The target is a polyketide cyclase from Pseudomonadota, or possibly one domain of it. The site is a mostly helical patch, bordered by strands and loops, where hydrophobic side chains lie among several acidic ones.

Target sequence: MGCDMMRKAAQAQVISVHIARDWREVYAFTSDPAAFPEWASGLGRPLGHDDAIWRFEGSEGATTVRFSAPNEYGVLDHFVLLPDGNEIYIPLRVIANGSGCDVQFTLFRVPGMTDEKFAADAQWVERDLRKLKALLEKRD

The binder is a nanobody of 116 residues, starting as: QLQLVESGGGLVQAGGSMRLSCAASGSISGYVMGWHRQAPGKQRELVAAILLDIPRYDDSVKGRFTISRDNTKNTVYLQMNSLKVEDTAVYYCARRGPGEPDYDYWGQGTQVTVSS

Predicted starting complex, target first:
């Protein structure tokens, strides 16, 4: 009695990268579902789409992602759709900062996740964001 | 109404090179520009696309084809090197908005024929 009205926050880690490029250009590239496999690990070529729901080649079959609508606030949130009907929410934002921007991914620890798995997921996110930065800062 | 006009196609021997151009009647800045191809009896497929200065390629052409753009001339290019017979197709230039799932403007196409 009493304690079930309080909810513990999930452990969260914000993984951020600064990209020395106009935030609107970063948003235009990062929000394009067709470009998602260029920087997000584990995804191959697009297999098809229905509105905001896209399918991509994956190492263990097709991966389905539902993308947020285009917006003026830098919201890049998306959902990975699982075979059991559940969704994994991925908060992702582009935040203007000076003449560049910060791209921020919030990683939530799901119930039952080991410390090792959580740390490994964070490293993959960091690698993906570094790849995105490299793509968008590659200028001639 | 935006118009896209491809040029530069023709006959080339396997191992050769060819450069396609796509002249747009209006601005292409800020848009995704793509080259698609359709071989006889096959579905049209994306070959290469470019948004900003960032290119993407179908795996079948990586390392052989280069897409580029000149926004001041409203022109998109496809440099095709080490051509193979299976690259034989009609090549189409197309435009879409970023985040838009489908291309909304298409050129008439230019034939590329690679002989052995």
């Amino acid at each position: 009695m009493g304690c079930d009205m309080m909810r513990k926050a999930a452990q969260a880690q914000v993984i951020s990268v600064h990209i020395a490029r106009d935030w609107r250009e970063v948003y235009a590239f990062t929000s394009d579902p067709a470009a998602f496999p260029e920087w997000a690990s584990g995804l191959g070529r697009p297999l098809g789409h229905d509105d905001a729901i896209w399918r991509f080649e994956g190492s263990e079959g097709a991966t389905t992602v539902r993308f947020s609508a285009p917006n003026e606030y830098g919201v890049l949130d998306h959902f990975v759709l699982l075979p059991d009907g559940n969704e994994i929410y991925i908060p992702l934002r582009v935040i203007a900062n000076g003449s560049g921007c910060d791209v921020q991914f919030t990683l939530f620890r799901v119930p039952g996740m080991t410390d090792e798995k959580f740390a490994a997921d964070a490293q993959w996110v960091e690698r993906d964001l570094r790849k995105l930065k490299a793509l968008l800062e590659k200028r001639d | 109404q935006l118009q896209l006009v491809e040029s530069g196609g023709g006959l080339v021997q396997a191992g050769g090179s060819m450069r396609l151009s796509c002249a747009a009647s209006g601005s292409i800045s800020g848009y995704v520009m793509g080259w698609h191809r359709q071989a006889p009896g096959k579905q049209r497929e994306l070959v290469a696309a470019i948004l900003l200065d960032i290119p993407r390629y179908d795996d079948s052409v990586k390392g052989r084809f280069t897409i580029s753009r000149d926004n001041t001339k409203n022109t998109v290019y496809l440099q095709m090197n080490s051509l193979k017979v299976e690259d034989t197709a009609v090549y189409y230039c197309a435009r879409r908005g970023p985040g838009e799932p489908d291309y909304d403007y298409w050129g008439q196409g230019t034939q590329v024929t690679v002989s052995s």

Every structure and outcome here comes from computational prediction, and none is measured. Numbering runs sequentially along each chain and follows no antibody scheme.

In the starting model, the binder's CDR2 loop places L51 against target F29, L52 against E25, and I54 against F29 and L136. Binder D53 forms a salt bridge with target R21, while binder R56 lies along A34, A35 and E38 and hydrogen bonds to the A34 backbone. From CDR3, R96 pairs with target D32, P98 rests on A28, and P101 meets H49.

Q: Round 1 applies L52I/P98S to the starting design. What happens?

A: Predicted affinity decreases. Binder L52 and P98 normally touch target E25 and A28, but the variant cannot be placed reliably. Isoleucine branches closer to the backbone and serine removes proline's rigid ring, so either change could be responsible. The starting design remains the running best.

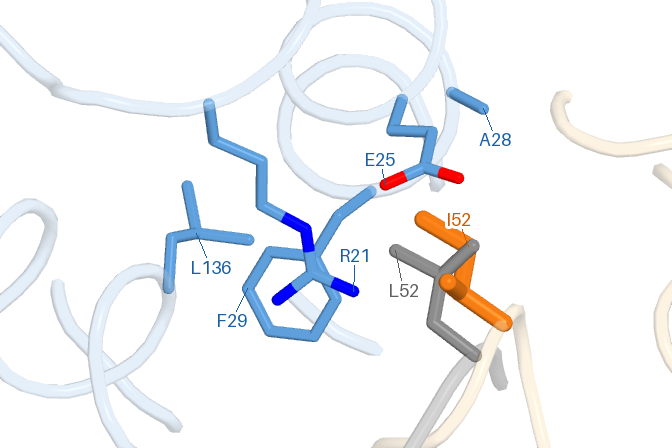
L52I is shown near target R21, E25, A28, F29 and L136, with the old side chain gray, the new one orange and target residues blue. The close-ups each come from a single predicted structure, whose polar contacts are dashed; the text goes by what most predictions agree on, which may be fewer bonds.

Q: What does L51I do in round 2?

A: It is predicted to weaken binding greatly and is dropped. Binder L51 lies against target F29, whereas the isoleucine variant has no dependable modelled position. The two side chains are equal in size and both hydrophobic, which suggests that shape matters beside this aromatic ring.

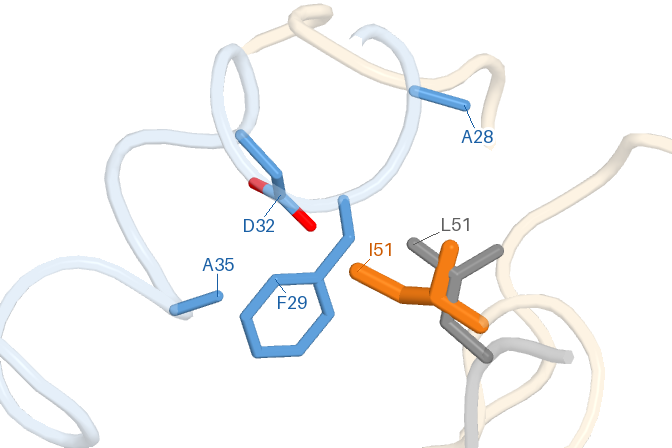
L51I is shown with target A28, F29, D32 and A35.

Q: Round 3 tries G97R in CDR3. How does it fare?

A: Predicted affinity increases, and G97R joins the running best. Neither glycine nor arginine keeps a consistent contact with the target, so contacts do not explain the gain. Replacing glycine might restrain the loop, or a positive charge might suit the acidic site.

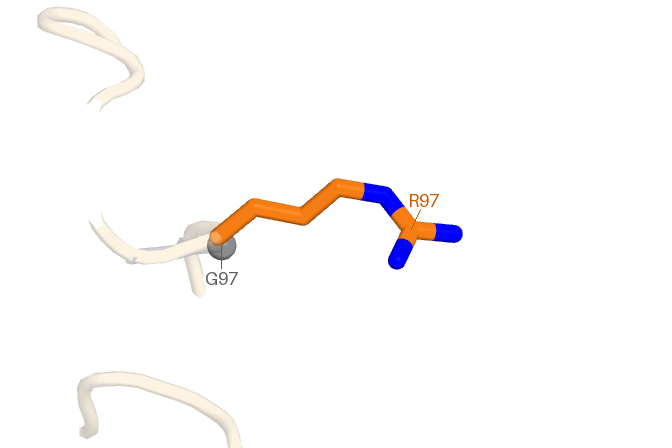
G97R is shown, with no target residue near enough to be drawn.

Q: With G97R in place, what comes of V32R/P101Q in round 4?

A: Predicted affinity decreases sharply, and the pair is discarded. In the running best, binder V32 in CDR1 only grazes target D32, and binder P101 sits against target H49 and W54. The variant's placement is too uncertain to read. Crowding by arginine and loss of proline's fit against the aromatic rings are both possible causes.

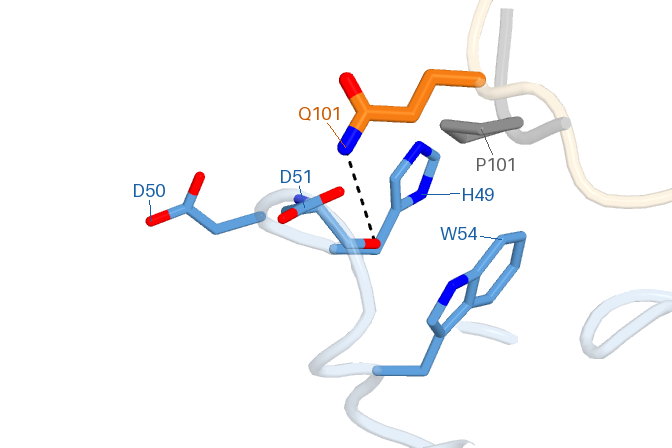
P101Q is shown with target H49, D50, D51 and W54.

Q: Round 5 makes the change R96Y. What follows?

A: Binding is predicted to weaken greatly, so arginine stays. Binder R96 forms a salt bridge with target D32, and the tyrosine variant finds no convincing position. A neutral ring cannot replace that charge pairing, which probably helps anchor CDR3.

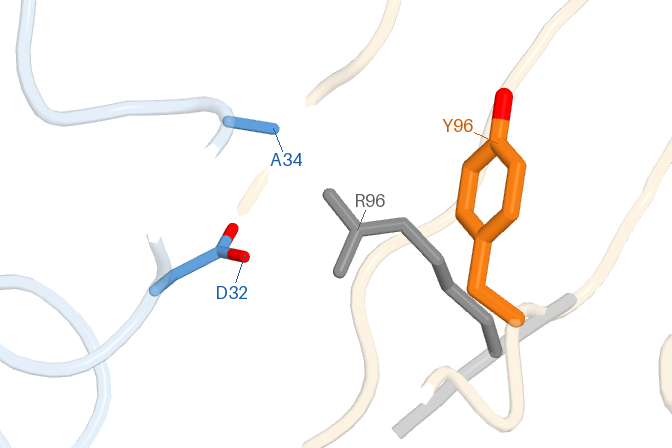
R96Y, laid onto the earlier design's pose, is shown with target D32 and A34.

Q: How does P98A perform in round 6?

A: Predicted affinity decreases, and proline is kept. Binder P98 presses against target A28, while alanine only brushes A28 and D32. The smaller side chain seems to leave this part of the surface poorly covered.

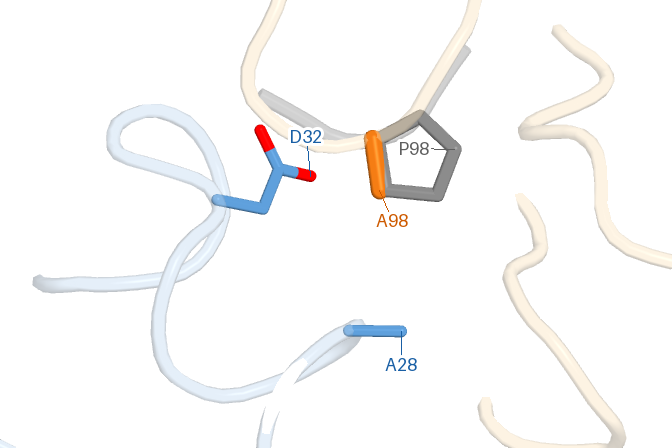
P98A is shown with target A28 and D32.

Q: Round 7 tests L52I alone. What is its effect?

A: It is predicted to weaken binding and is set aside. In the running best, binder L52 reaches both target R21 and E25, whereas isoleucine meets only E25. Charged side chains have hydrocarbon stems, and leucine may be better shaped to lie across these two.

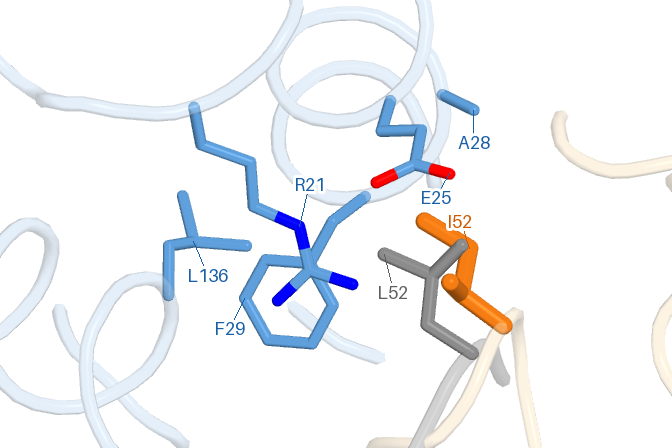
L52I is shown with target R21, E25, A28, F29 and L136.

Q: What about R56L/R96K in round 8?

A: Predicted affinity decreases, leaving the running best unchanged. Binder L56 still touches target A35 and E38 but loses arginine's packing and hydrogen bond with A34. Binder K96 preserves the salt bridge to target D32. Elsewhere, binder L51 gains contact with D32, and binder P101 trades its packing against target H49 for a backbone hydrogen bond. The loss cannot be assigned to either change alone.

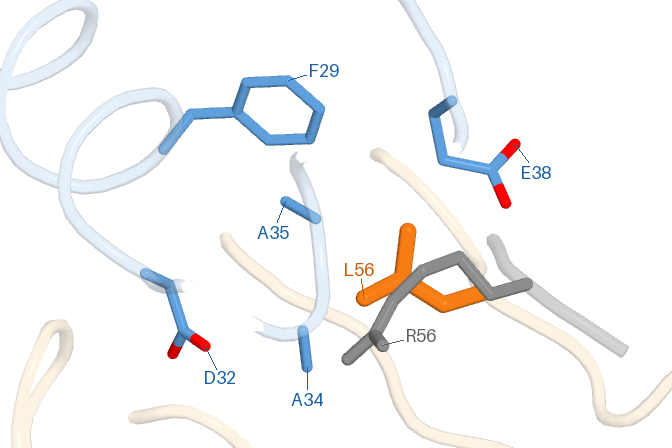
R56L is shown with target F29, D32, A34, A35 and E38.

Q: Round 9 introduces L51R/I54N. How does the design respond?

A: Predicted affinity decreases steeply, and neither change is kept. Binder L51 and I54 together cover target F29, with I54 also reaching L136. The variant gives no trustworthy arrangement, plausibly because charged and polar groups are costly to bury against this hydrophobic patch.

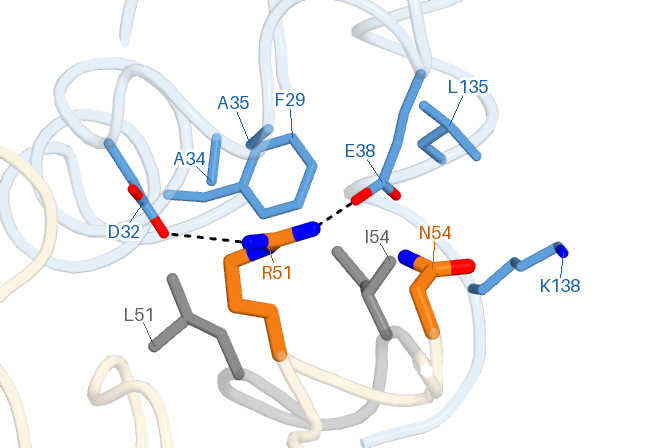
L51R/I54N is shown with target residues including F29, D32, E38 and L135.

Q: Round 10 returns to L51I, now alongside G97R. What is the result?

A: Again it is predicted to weaken binding greatly and is rejected. This time the complex can be modelled, and isoleucine touches target F29 as leucine does. The contacts therefore do not explain the loss, though the repeated result suggests a preference for leucine's shape.

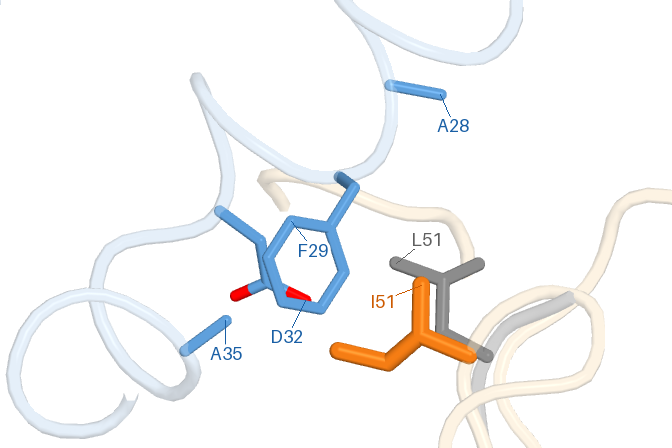
L51I is shown beside target A28, F29, D32 and A35.

Q: What does D102E bring in round 11?

A: Predicted affinity is essentially unchanged, and the running best keeps D102. Either acidic side chain only skims target H49, so an extra methylene probably matters little here. Elsewhere, binder D53 comes up against target D140, bringing two negative charges close.

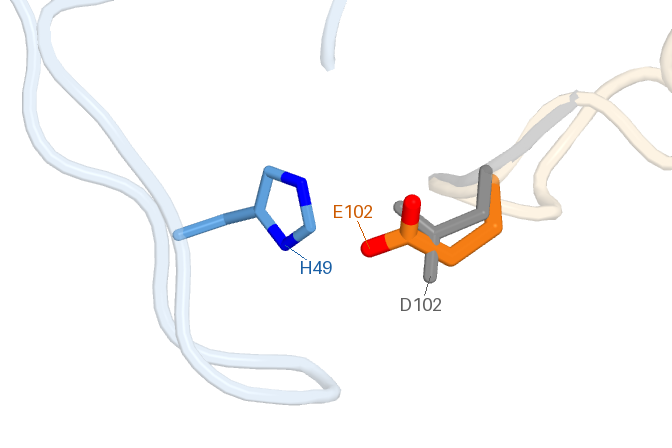
D102E is shown with target H49.

Q: Round 12 combines R56L/Y57H. How does that turn out?

A: The pair is predicted to strengthen binding and joins G97R in the running best. Binder L56 gives up arginine's hydrogen bond to target A34, but keeps packing against A34, A35 and E38 and adds F29. Binder H57 makes a backbone hydrogen bond to target E38, where tyrosine has no lasting contact. Binder L51 also gains contact with target D32.

Fuller coverage of F29 and the new hydrogen bond could both help. However, R56L also appears in the losing pair of round 8 and is never tested alone, so the credit belongs to the combination.

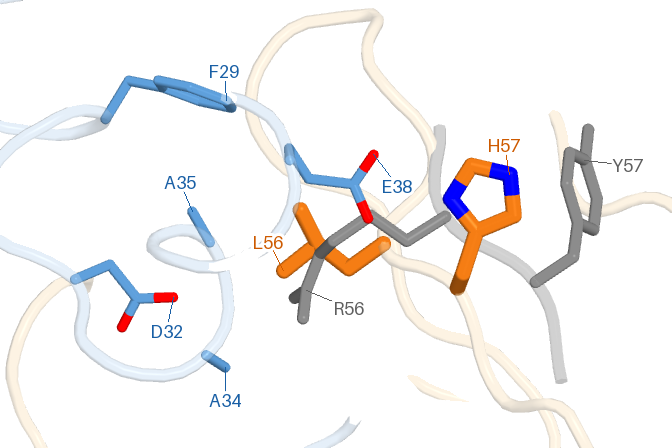
R56L/Y57H is shown with target F29, D32, A34, A35 and E38.

Q: On this running best, what does L51W/P98I do in round 13?

A: Predicted affinity decreases greatly, and the pair is dropped. Binder W51 keeps target F29 but exchanges D32 for E25 and A28, while binder I98 touches A28 and adds D32. Binder I54 gains target R21, and binder K62 forms a salt bridge with target E38. Yet two backbone hydrogen bonds disappear, from binder H57 to E38 and from binder G99 to D32. The bulkier side chains may shift the binder out of position, so new contacts need not mean a better fit.

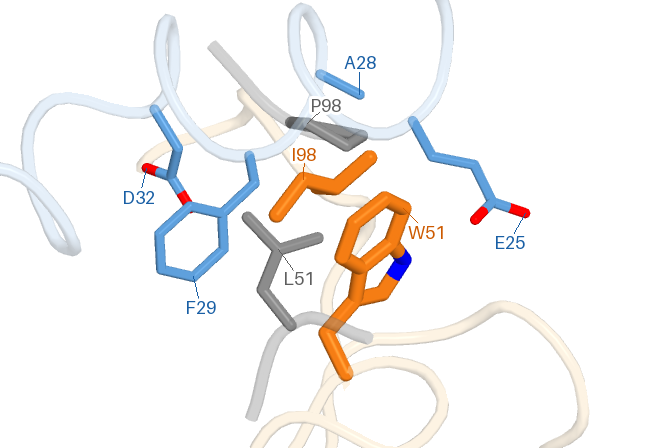
L51W/P98I is shown with target E25, A28, F29 and D32.

Q: Round 14 tries L51F/L56Y. What happens?

A: Binding is predicted to weaken severely, so both leucines stay. In the running best they share target F29, with binder L51 also meeting D32 and binder L56 meeting A34, A35 and E38. The variant cannot be positioned with confidence. Aromatic rings may be too large here, though the two changes are not separated.

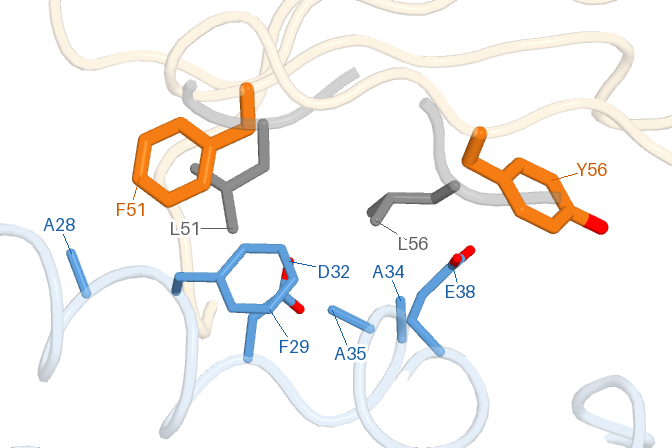
L51F/L56Y is shown with target A28, F29, D32, A34, A35 and E38.

Q: How does P98N fare in round 15?

A: Predicted affinity stays about level, and the running best keeps proline. Binder N98 retains the packing against target A28 and adds hydrogen bonds to the A28 backbone and to D32. Meanwhile, binder L56 loses target A35, and binder H57 loses its hydrogen bond to E38. The gains and losses may cancel.

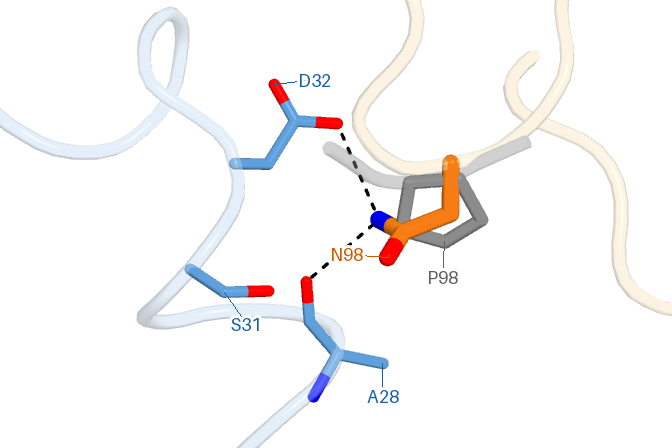
P98N is shown with target A28, S31 and D32.

The best design overall comes from round 12 and carries R56L/Y57H/G97R: QLQLVESGGGLVQAGGSMRLSCAASGSISGYVMGWHRQAPGKQRELVAAILLDIPLHDDSVKGRFTISRDNTKNTVYLQMNSLKVEDTAVYYCARRRPGEPDYDYWGQGTQVTVSS

Its predicted affinity is far higher than that of the starting design, although the modelled interface is only moderately confident.

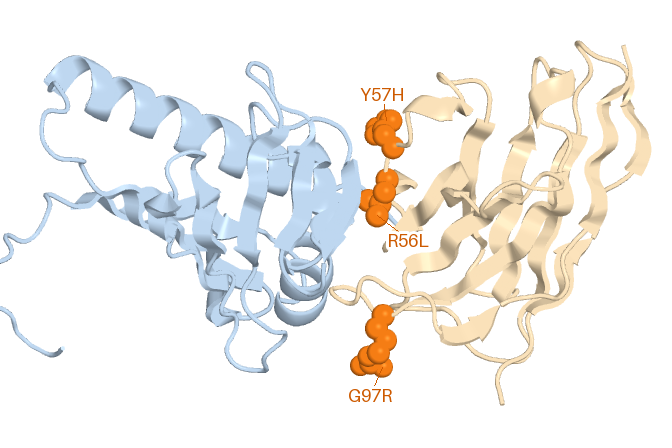
The whole final complex is shown with the target pale blue, the binder pale orange, and the side chains of R56L/Y57H/G97R as orange spheres.

For this target, the predictions favor medium-sized aliphatic side chains around target F29, supplied by binder L51, I54 and L56, with I54 extending to target L135 and L136. L56 is favored together with H57, whose backbone hydrogen bond reaches target E38. Leucine is also preferred to isoleucine at binder position 52, against target E25.

In CDR3, the predictions favor arginine at 96 for a salt bridge with target D32, and arginine over glycine at 97 for reasons the contacts leave open. Position 98 appears to need a side chain that stays against target A28, as proline and asparagine do. Binder G99 adds a backbone hydrogen bond to target D32 and binder P101 rests on target H49, though neither is tested alone.

The predictions argue against tyrosine at binder position 96, alanine at 98, and above all replacing L51: every variant tried there, alone or with a second change, is predicted to bind much more weakly.